# A nanobody against a tachylectin 2 domain-containing protein

The surface covered by this nanobody lay on a tachylectin 2 domain-containing protein from Kitasatospora aureofaciens. It was built from short strands and their connecting loops, and it mixed glycines, prolines and aromatic rings with threonines and charged side chains. The structures and binding effects described here were inferred by computation, not observed in experiments.

Target sequence: MRGARDRGRVALYTGAGDGWTQVRGATDRVFTSRTTLYATDLTTGDIEQYDRGRGTWTRIGGPGATFAATDDHLYGVSPDHSGVFEYTGANGAWTEIGGPVAP

Starting nanobody sequence: QVQLVESGGGLVRTGGSLRLSCAASGSFSSIYASKWYRQAPGLQREWIATIDSYGRVKYASSVEGRFTGSRENEETVYLYLNNLEPEDTAVYYCEVTLANSFDFYWGQGTQVTVSS

Structure prediction before any mutation:
């Protein structure tokens, strides 16, 4: 899935020419995986996931120091850098996969 | 295990004031950020304020200028409700996120009722 942030908004590429559809405003960062988008809310810092079927965003976690997406997974570093976590894919649940990291 | 308890709701007259509190306890490092929501009967939950880790507060336009959020310490936040009107009648919920994870927690809510 291909998305881009422009002027605090997020758009999905339609797959044709220069076609883009806006799917979110008020965004700080966007992270793209193979099948979905994640975004951090500009106001709260919450990490959210795009539900393409409903055209809505669901909060899946609070703020983090950083996030990164691979094709299949979303990872985050806790705000205090005390742990690295992998999103389980469901219900806002995260699994700690590593300890403290340098800022 | 984190437990989150809202308190401070009650019945007040139009123009009155209340202080809501939201206290976290259990195994956690500290509150990182918190939000206040409210839900009136038959309506969807409405976001009303966000308090960030630095104590800065953002408000919904419906309450700006009347409500004040603050961070008391690493375990407790407040929402001051001033100049209350009957349309402010709702169950008020606190939600927090922690500094050492991405988990978020809700309290059970506290009822605010504003009489004319």
């Amino acid at each position: 899935m291909r998305g881009a942030r422009d002027r605090g908004r997020v758009a999905l590429y339609t797959g044709a020419g220069d076609g883009w559809t806006q799917v979110r405003g008020a965004t700080d960062r966007v992270f793209t995986s193979r099948t979905t988008l994640y975004a951090t809310d500009l106001t709260t810092g919450d990490i959210e996931q795009y539900d393409r079927g409903r055209g809505t965003w669901t909060r899946i976690g609070g703020p983090g120091a950083t996030f990164a997406a691979t094709d299949d997974h979303l990872y985050g570093v806790s705000p205090d850098h005390s742990g690295v976590f992998e999103y389980t894919g469901a219900n806002g649940a995260w699994t700690e996969i590593g300890g403290p990291v340098a800022p | 295990q984190v437990q989150l308890v809202e308190s401070g709701g009650g019945l007040v007259r139009t123009g009155g004031s209340l202080r809501l509190s939201c206290a976290a306890s259990g195994s956690f490092s500290s509150i990182y950020a918190s939000k206040w929501y409210r839900q009136a009967p038959g309506l969807q939950r409405e976001w009303i304020a966000t308090i960030d880790s630095y104590g800065r507060v953002k408000y919904a336009s419906s309450v700006e200028g009347r409500f004040t959020g603050s961070r008391e310490n690493e375990e407790t936040v407040y929402l001051y409700l001033n100049n209350l009107e009957p349309e402010d009648t709702a169950v008020y919920y606190c939600e927090v996120t922690l500094a050492n994870s991405f988990d978020f927690y809700w309290g059970q809510g506290t009822q605010v009722t504003v009489s004319s």

Residues are numbered sequentially along each chain, not by an antibody scheme. In the starting model, the nanobody's CDR3 loop ran across target residues R59 to G64 and reached D80, F85 and W94. CDR1 lay against target T44, D46, P63 and P79, and CDR2 against T43 and T44. Each candidate carried nanobody mutations made on the best design so far, called the current lead, and was compared with it.

## 1. T97→H/D103→E/F104→Y

Together, these CDR3 mutations were predicted to leave binding about the same, and the starting design remained the lead. H97 kept the threonine's contacts with target G62 and P63 and added P79. Where D103 had only grazed target G92, E103 hydrogen-bonded to the backbone of W94. Y104 formed a hydrogen bond to target D46 and still lay on R59 and G61, but traded I60 for G62. The new contacts brought no net gain, perhaps because polar groups must give up water to make them.

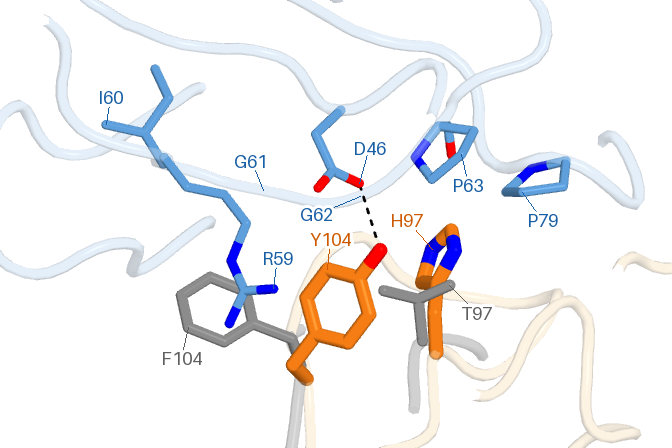
F104→Y and T97→H beside target D46, R59 to P63, and P79, with old side chains gray, new ones orange and target residues blue. In every panel, a dashed line is a polar contact in that particular model; a bond that most other predictions lack is treated as absent in the text.

## 2. E95→K

Reversing this CDR3 charge was predicted to weaken binding greatly, and the candidate was discarded. E95 had formed a salt bridge with target R59, whereas the lysine variant could not be placed reliably on the target. The likely cause was that an attraction had become a repulsion, near an arginine that already had nanobody K35 close by.

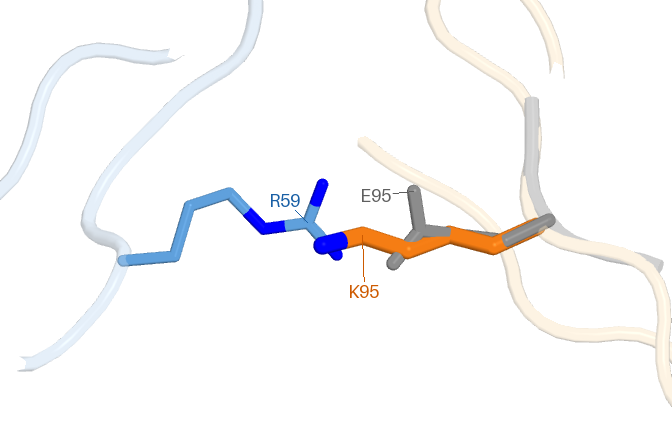
E95→K near target R59, overlaid on the earlier design's pose.

## 3. L98→I

Predicted binding was essentially unchanged by L98→I, so the lead stood. Leucine and isoleucine both merely brushed target P79. With so little contact at this CDR3 position, moving the branch point of the side chain apparently mattered little.

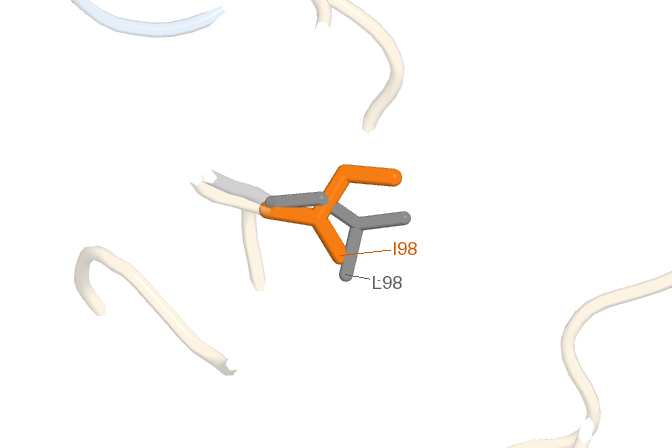
L98→I, with no target residue near enough to be drawn.

## 4. F104→E

F104→E was predicted to weaken binding severely and was dropped. The CDR3 phenylalanine had rested on target R59, I60 and G61, and with glutamate no dependable complex emerged. An acid might seem a natural partner for R59, but this position probably needed a broad ring to cover the arginine's hydrocarbon stem and the adjoining strand.

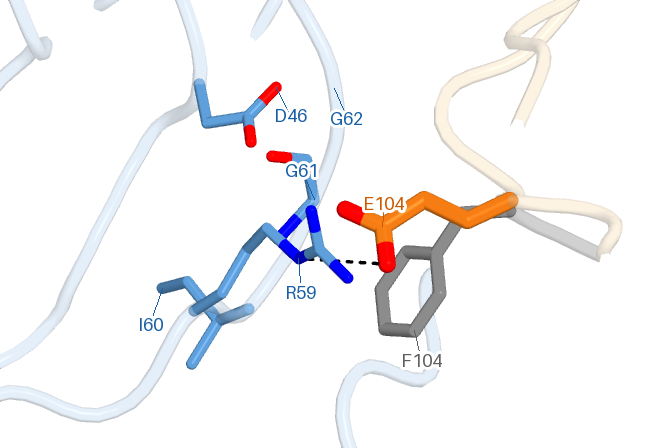
F104→E beside target D46 and R59 to G62.

## 5. K58→R/N100→P/F102→D

A large loss of binding was predicted for this combination, which was not kept. In the lead, K58 of CDR2 touched target T43, and N100 of CDR3 skimmed the region around S78 and D80. F102 sat in a pocket lined by target P63, G64, F67, G76, V77, S78, F85 and W94, while its backbone hydrogen-bonded to that of G62.

The candidate had no trustworthy pose. Burying an aspartate in that largely nonpolar pocket was a plausible cause, although proline could also have distorted the loop, and the three effects could not be separated.

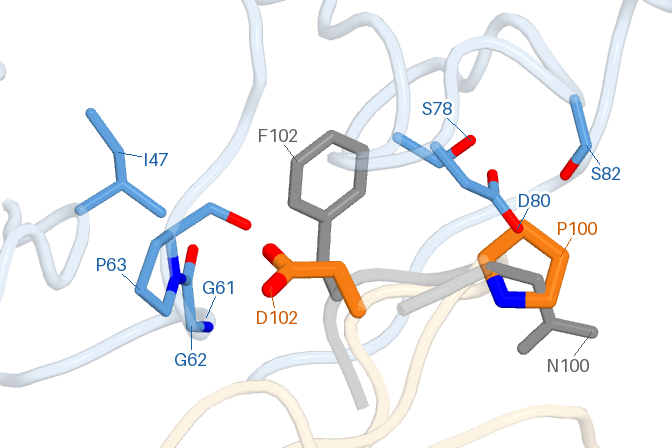
F102→D and N100→P overlaid on the earlier pose, near target I47, G61 to P63, S78, D80 and S82.

## 6. T50→I/F102→Y/F104→H

This set was predicted to weaken binding sharply, leaving the lead in place. T50 of CDR2 had rested against target T44, F102 had filled the pocket, and F104 had covered R59 to G61. Although both CDR3 positions kept a ring, the binding mode became uncertain. The tyrosine hydroxyl may have crowded the pocket, or histidine may have covered the strand poorly, but no single mutation could be blamed.

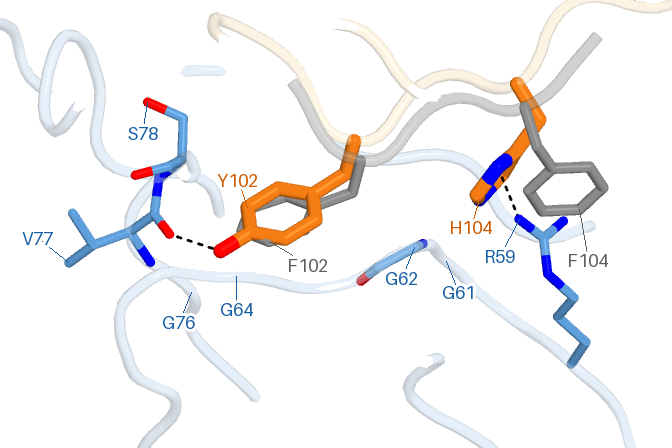
F102→Y and F104→H near target R59, G61, G62, G64 and G76 to S78.

## 7. A99→L

Enlarging A99 to leucine was predicted to weaken binding drastically, and alanine stayed. This CDR3 residue had nestled against target D80, with a hydrogen bond joining their backbones. The variant yielded no credible arrangement on the target. Such a close approach of main chains may have left little room for a bulky side chain.

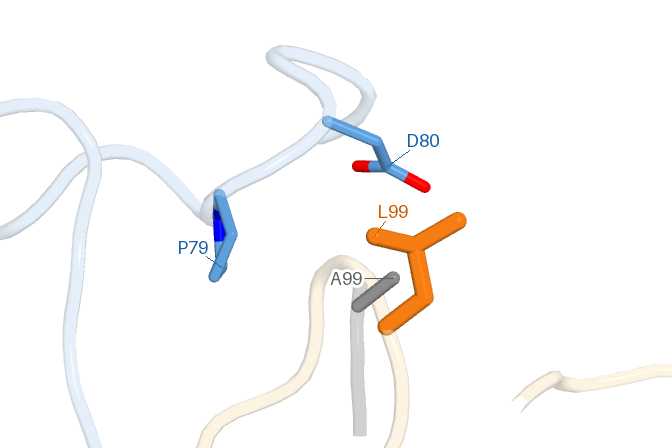
A99→L beside target P79 and D80, superimposed on the earlier pose.

## 8. N100→M

The N100→M candidate was set aside, with binding predicted to be far weaker. The asparagine had made only glancing contact with target S78, D80, S82 and F85, yet the variant could not be positioned with confidence. Those contacts did not explain so large an effect. Asparagine often favors tight turns, so it may have helped shape CDR3.

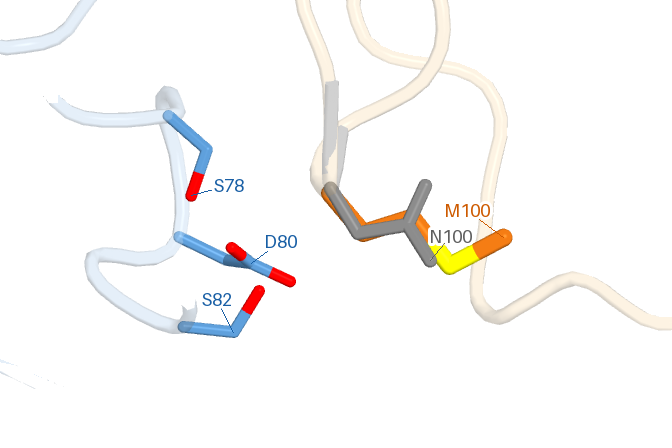
N100→M near target S78, D80 and S82.

## 9. Y32→P/A99→S/F102→A

These mutations were jointly predicted to weaken binding greatly and were not carried forward. Y32 of CDR1 had lain against target P63 and P79, A99 against D80, and F102 in the pocket. No convincing complex was found for the candidate. Removing two aromatic rings presumably sacrificed much nonpolar contact, though the share of each mutation remained unknown.

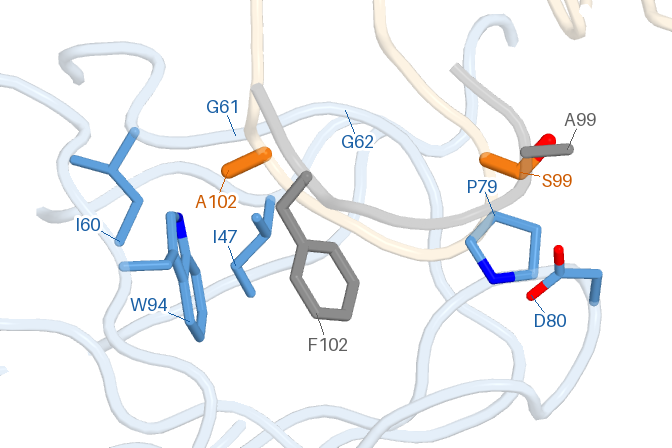
F102→A and A99→S placed on the earlier pose, near target I47, I60 to G62, P79, D80 and W94.

## 10. F104→W

Tryptophan at position 104 was predicted to strengthen binding, and this candidate became the current lead. W104 lay on the same target residues as the phenylalanine had: R59, I60 and G61. The gain therefore seemed to come from fuller coverage of the same patch. Glycine leaves a strand's backbone exposed, offering a flat surface that suits a wide indole ring.

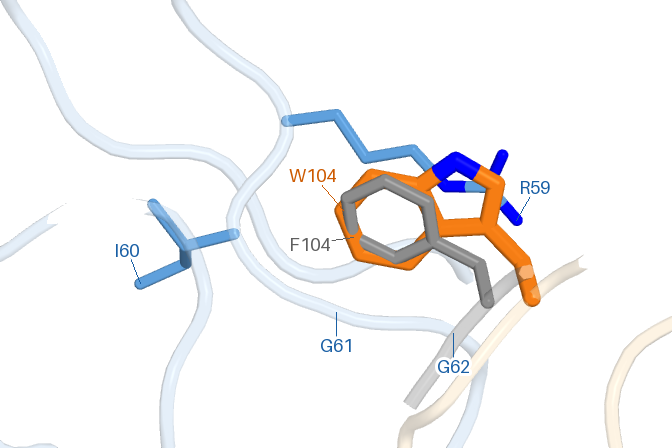
F104→W against target R59, I60, G61 and G62.

## 11. F102→N

On the new lead, F102→N was predicted to weaken binding severely and was rejected. The phenylalanine had been enclosed by target residues including F67, V77, F85 and W94, and without it the pose became unreliable. Unlike the earlier combinations, this candidate isolated position 102. A small polar amide probably could neither fill the pocket nor match its nonpolar walls.

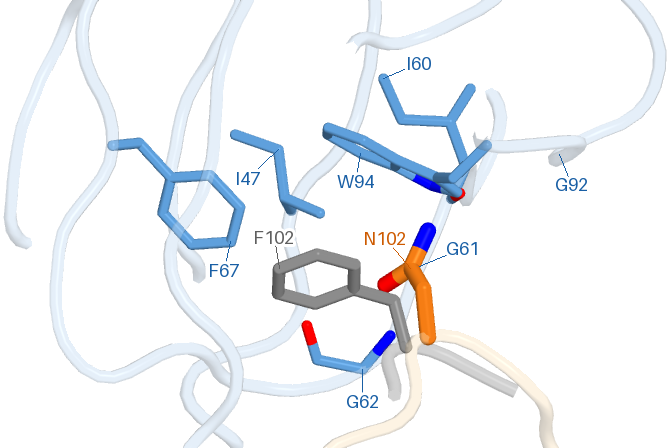
F102→N overlaid on the earlier pose, near target I47, I60 to G62, F67, G92 and W94.

## 12. E95→Q

Binding was predicted to fall steeply with E95→Q, so glutamate was retained. Glutamine is nearly the same size but cannot form the salt bridge with target R59, and the variant had no well-defined placement. Taken with the lysine result, this suggested that the negative charge itself was needed, and that avoiding repulsion was not enough.

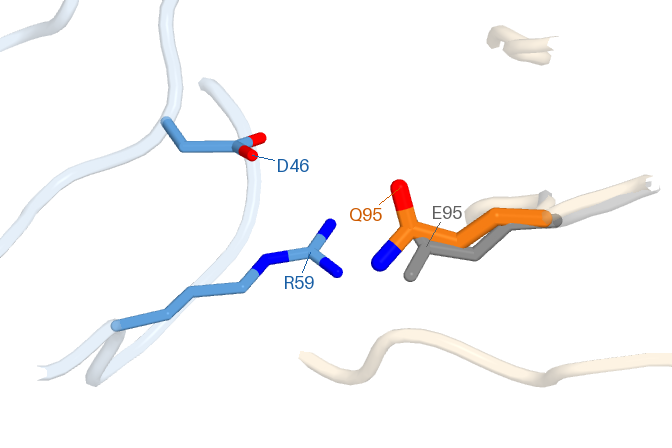
E95→Q near target D46 and R59, shown on the earlier pose.

## 13. W104→H

W104→H was predicted to weaken binding by a wide margin, and the lead kept its tryptophan. The indole had covered target R59, I60 and G61, whereas histidine gave no reliable model of the complex. Its ring was probably too small and polar, a reading consistent with the results for phenylalanine, tyrosine and glutamate. This mutation also offered one possible explanation for candidate 6.

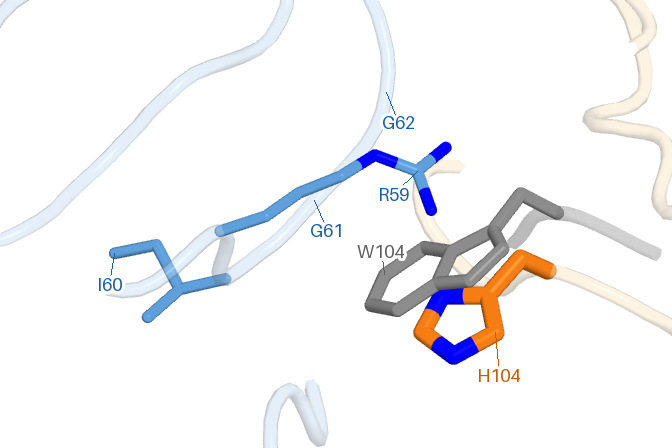
W104→H beside target R59 to G62.

## 14. Y32→L

Leucine at this CDR1 position was predicted to weaken binding, and it was not adopted. L32 still touched target P63 and P79, as the tyrosine had, so the partners alone did not account for the loss. Aromatic faces stack well on proline rings, and a branched aliphatic side chain probably made a poorer fit.

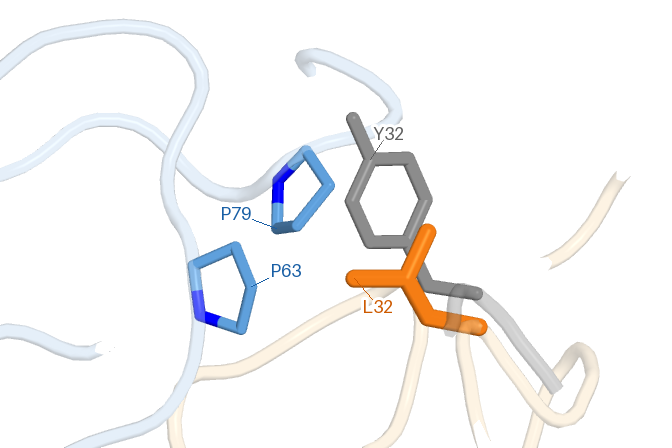
Y32→L beside target P63 and P79.

## 15. Y32→I/K35→T/F102→P

The prediction for this trio was much weaker binding, and the lead was unchanged. It removed the ring that met target P63 and P79, the CDR1 lysine that touched T44 and formed a salt bridge with D46, and the phenylalanine in the pocket. Proline also lacks the backbone NH that position 102 could have offered target G62. With no secure pose and so many simultaneous losses, the importance of K35 remained open.

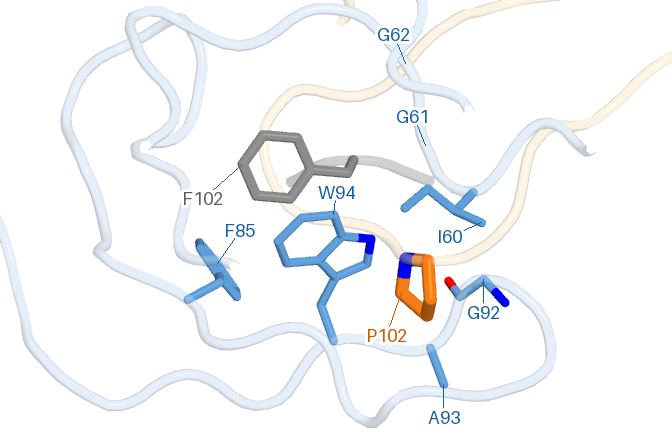
F102→P superimposed on the earlier pose, near target I60 to G62, F85 and G92 to W94.

## 16. V57→T

V57→T made no appreciable difference to predicted binding and was not carried forward. Neither residue made lasting contact with the target from this CDR2 position. Exchanging a methyl group for a hydroxyl, with little change in shape, therefore had no evident interaction to gain or lose.

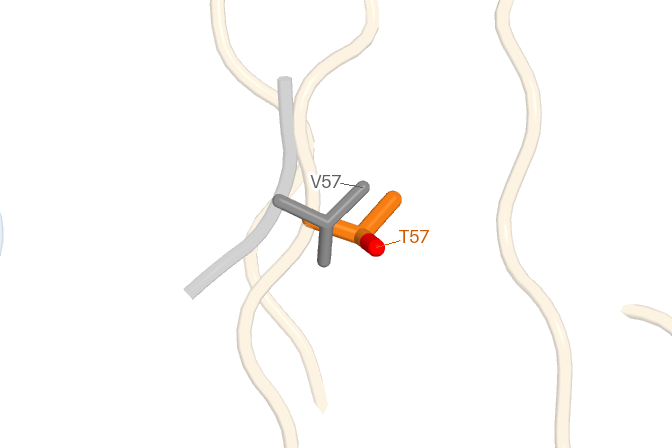
V57→T, with no target residue close enough to appear.

## 17. A33→Y/Y54→D/R56→N

This combination was predicted to strengthen binding, and all three mutations passed into the new lead. A33 of CDR1 had made no persistent contact, but Y33 reached target T44 and P63. Positions 54 and 56 of CDR2 lacked stable target contacts both before and after. The added ring was the most visible explanation, but it was never tested alone, and the CDR2 mutations might have contributed through charge or loop shape.

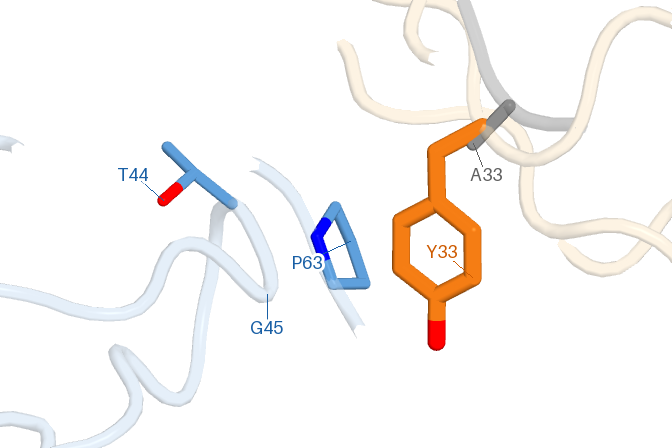
A33→Y beside target T44, G45 and P63.

## 18. T97→D

Added to that lead, T97→D was predicted to strengthen binding further and was kept. The threonine had lain against target G62 and P63. Aspartate retained P63, gave up G62 and joined nanobody E95 in forming salt bridges with target R59. It also came close to the like-charged target D46, but the attraction apparently outweighed that cost. Histidine, tried here among other mutations in candidate 1, had formed no such ion pair.

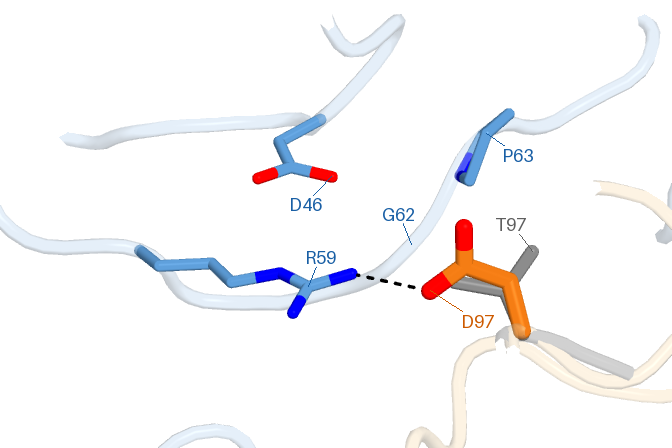
T97→D among target D46, R59, G62 and P63.

## The final design and the target's preferences

Candidate 18 was the best design overall. It carried A33→Y/Y54→D/R56→N/T97→D/F104→W and was predicted to bind far more strongly than the starting nanobody, with a confidently modelled interface.

Final nanobody sequence: QVQLVESGGGLVRTGGSLRLSCAASGSFSSIYYSKWYRQAPGLQREWIATIDSDGNVKYASSVEGRFTGSRENEETVYLYLNNLEPEDTAVYYCEVDLANSFDWYWGQGTQVTVSS

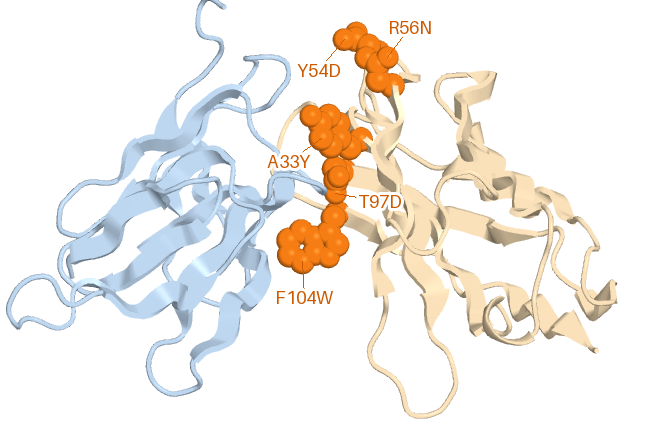
The final complex, with the target pale blue, the nanobody pale orange and side chains that differ from the start as orange spheres.

In the final model, nanobody K35, T50 and K58 hydrogen-bonded to the target backbone at T44, T43 and L42, respectively, and K35 kept its salt bridge with D46. Framework residue W47 lay against target T43 and T44, and S101 against F85. None of these nanobody positions was tested alone.

The predictions favored an interface centered on CDR3, with phenylalanine at position 102 in the pocket formed by target F67, F85, W94 and their neighbors. They favored a large aromatic ring at 104, best of all tryptophan, over target R59 to G61, and acidic side chains at 95 and 97 to pair with R59. In CDR1, tyrosine at 32 was preferred against target P63 and P79, while tyrosine at 33 was supported only as part of a combination. Alanine at 99 and asparagine at 100 were best left in place, whereas conservative changes at 57 and 98 made little difference.

The predictions disfavored loss or reversal of the charge at 95, histidine or glutamate at 104, leucine at 32, and larger hydrophobic side chains at 99 or 100. Above all, they favored keeping F102, since every candidate that replaced it was predicted to bind far more weakly.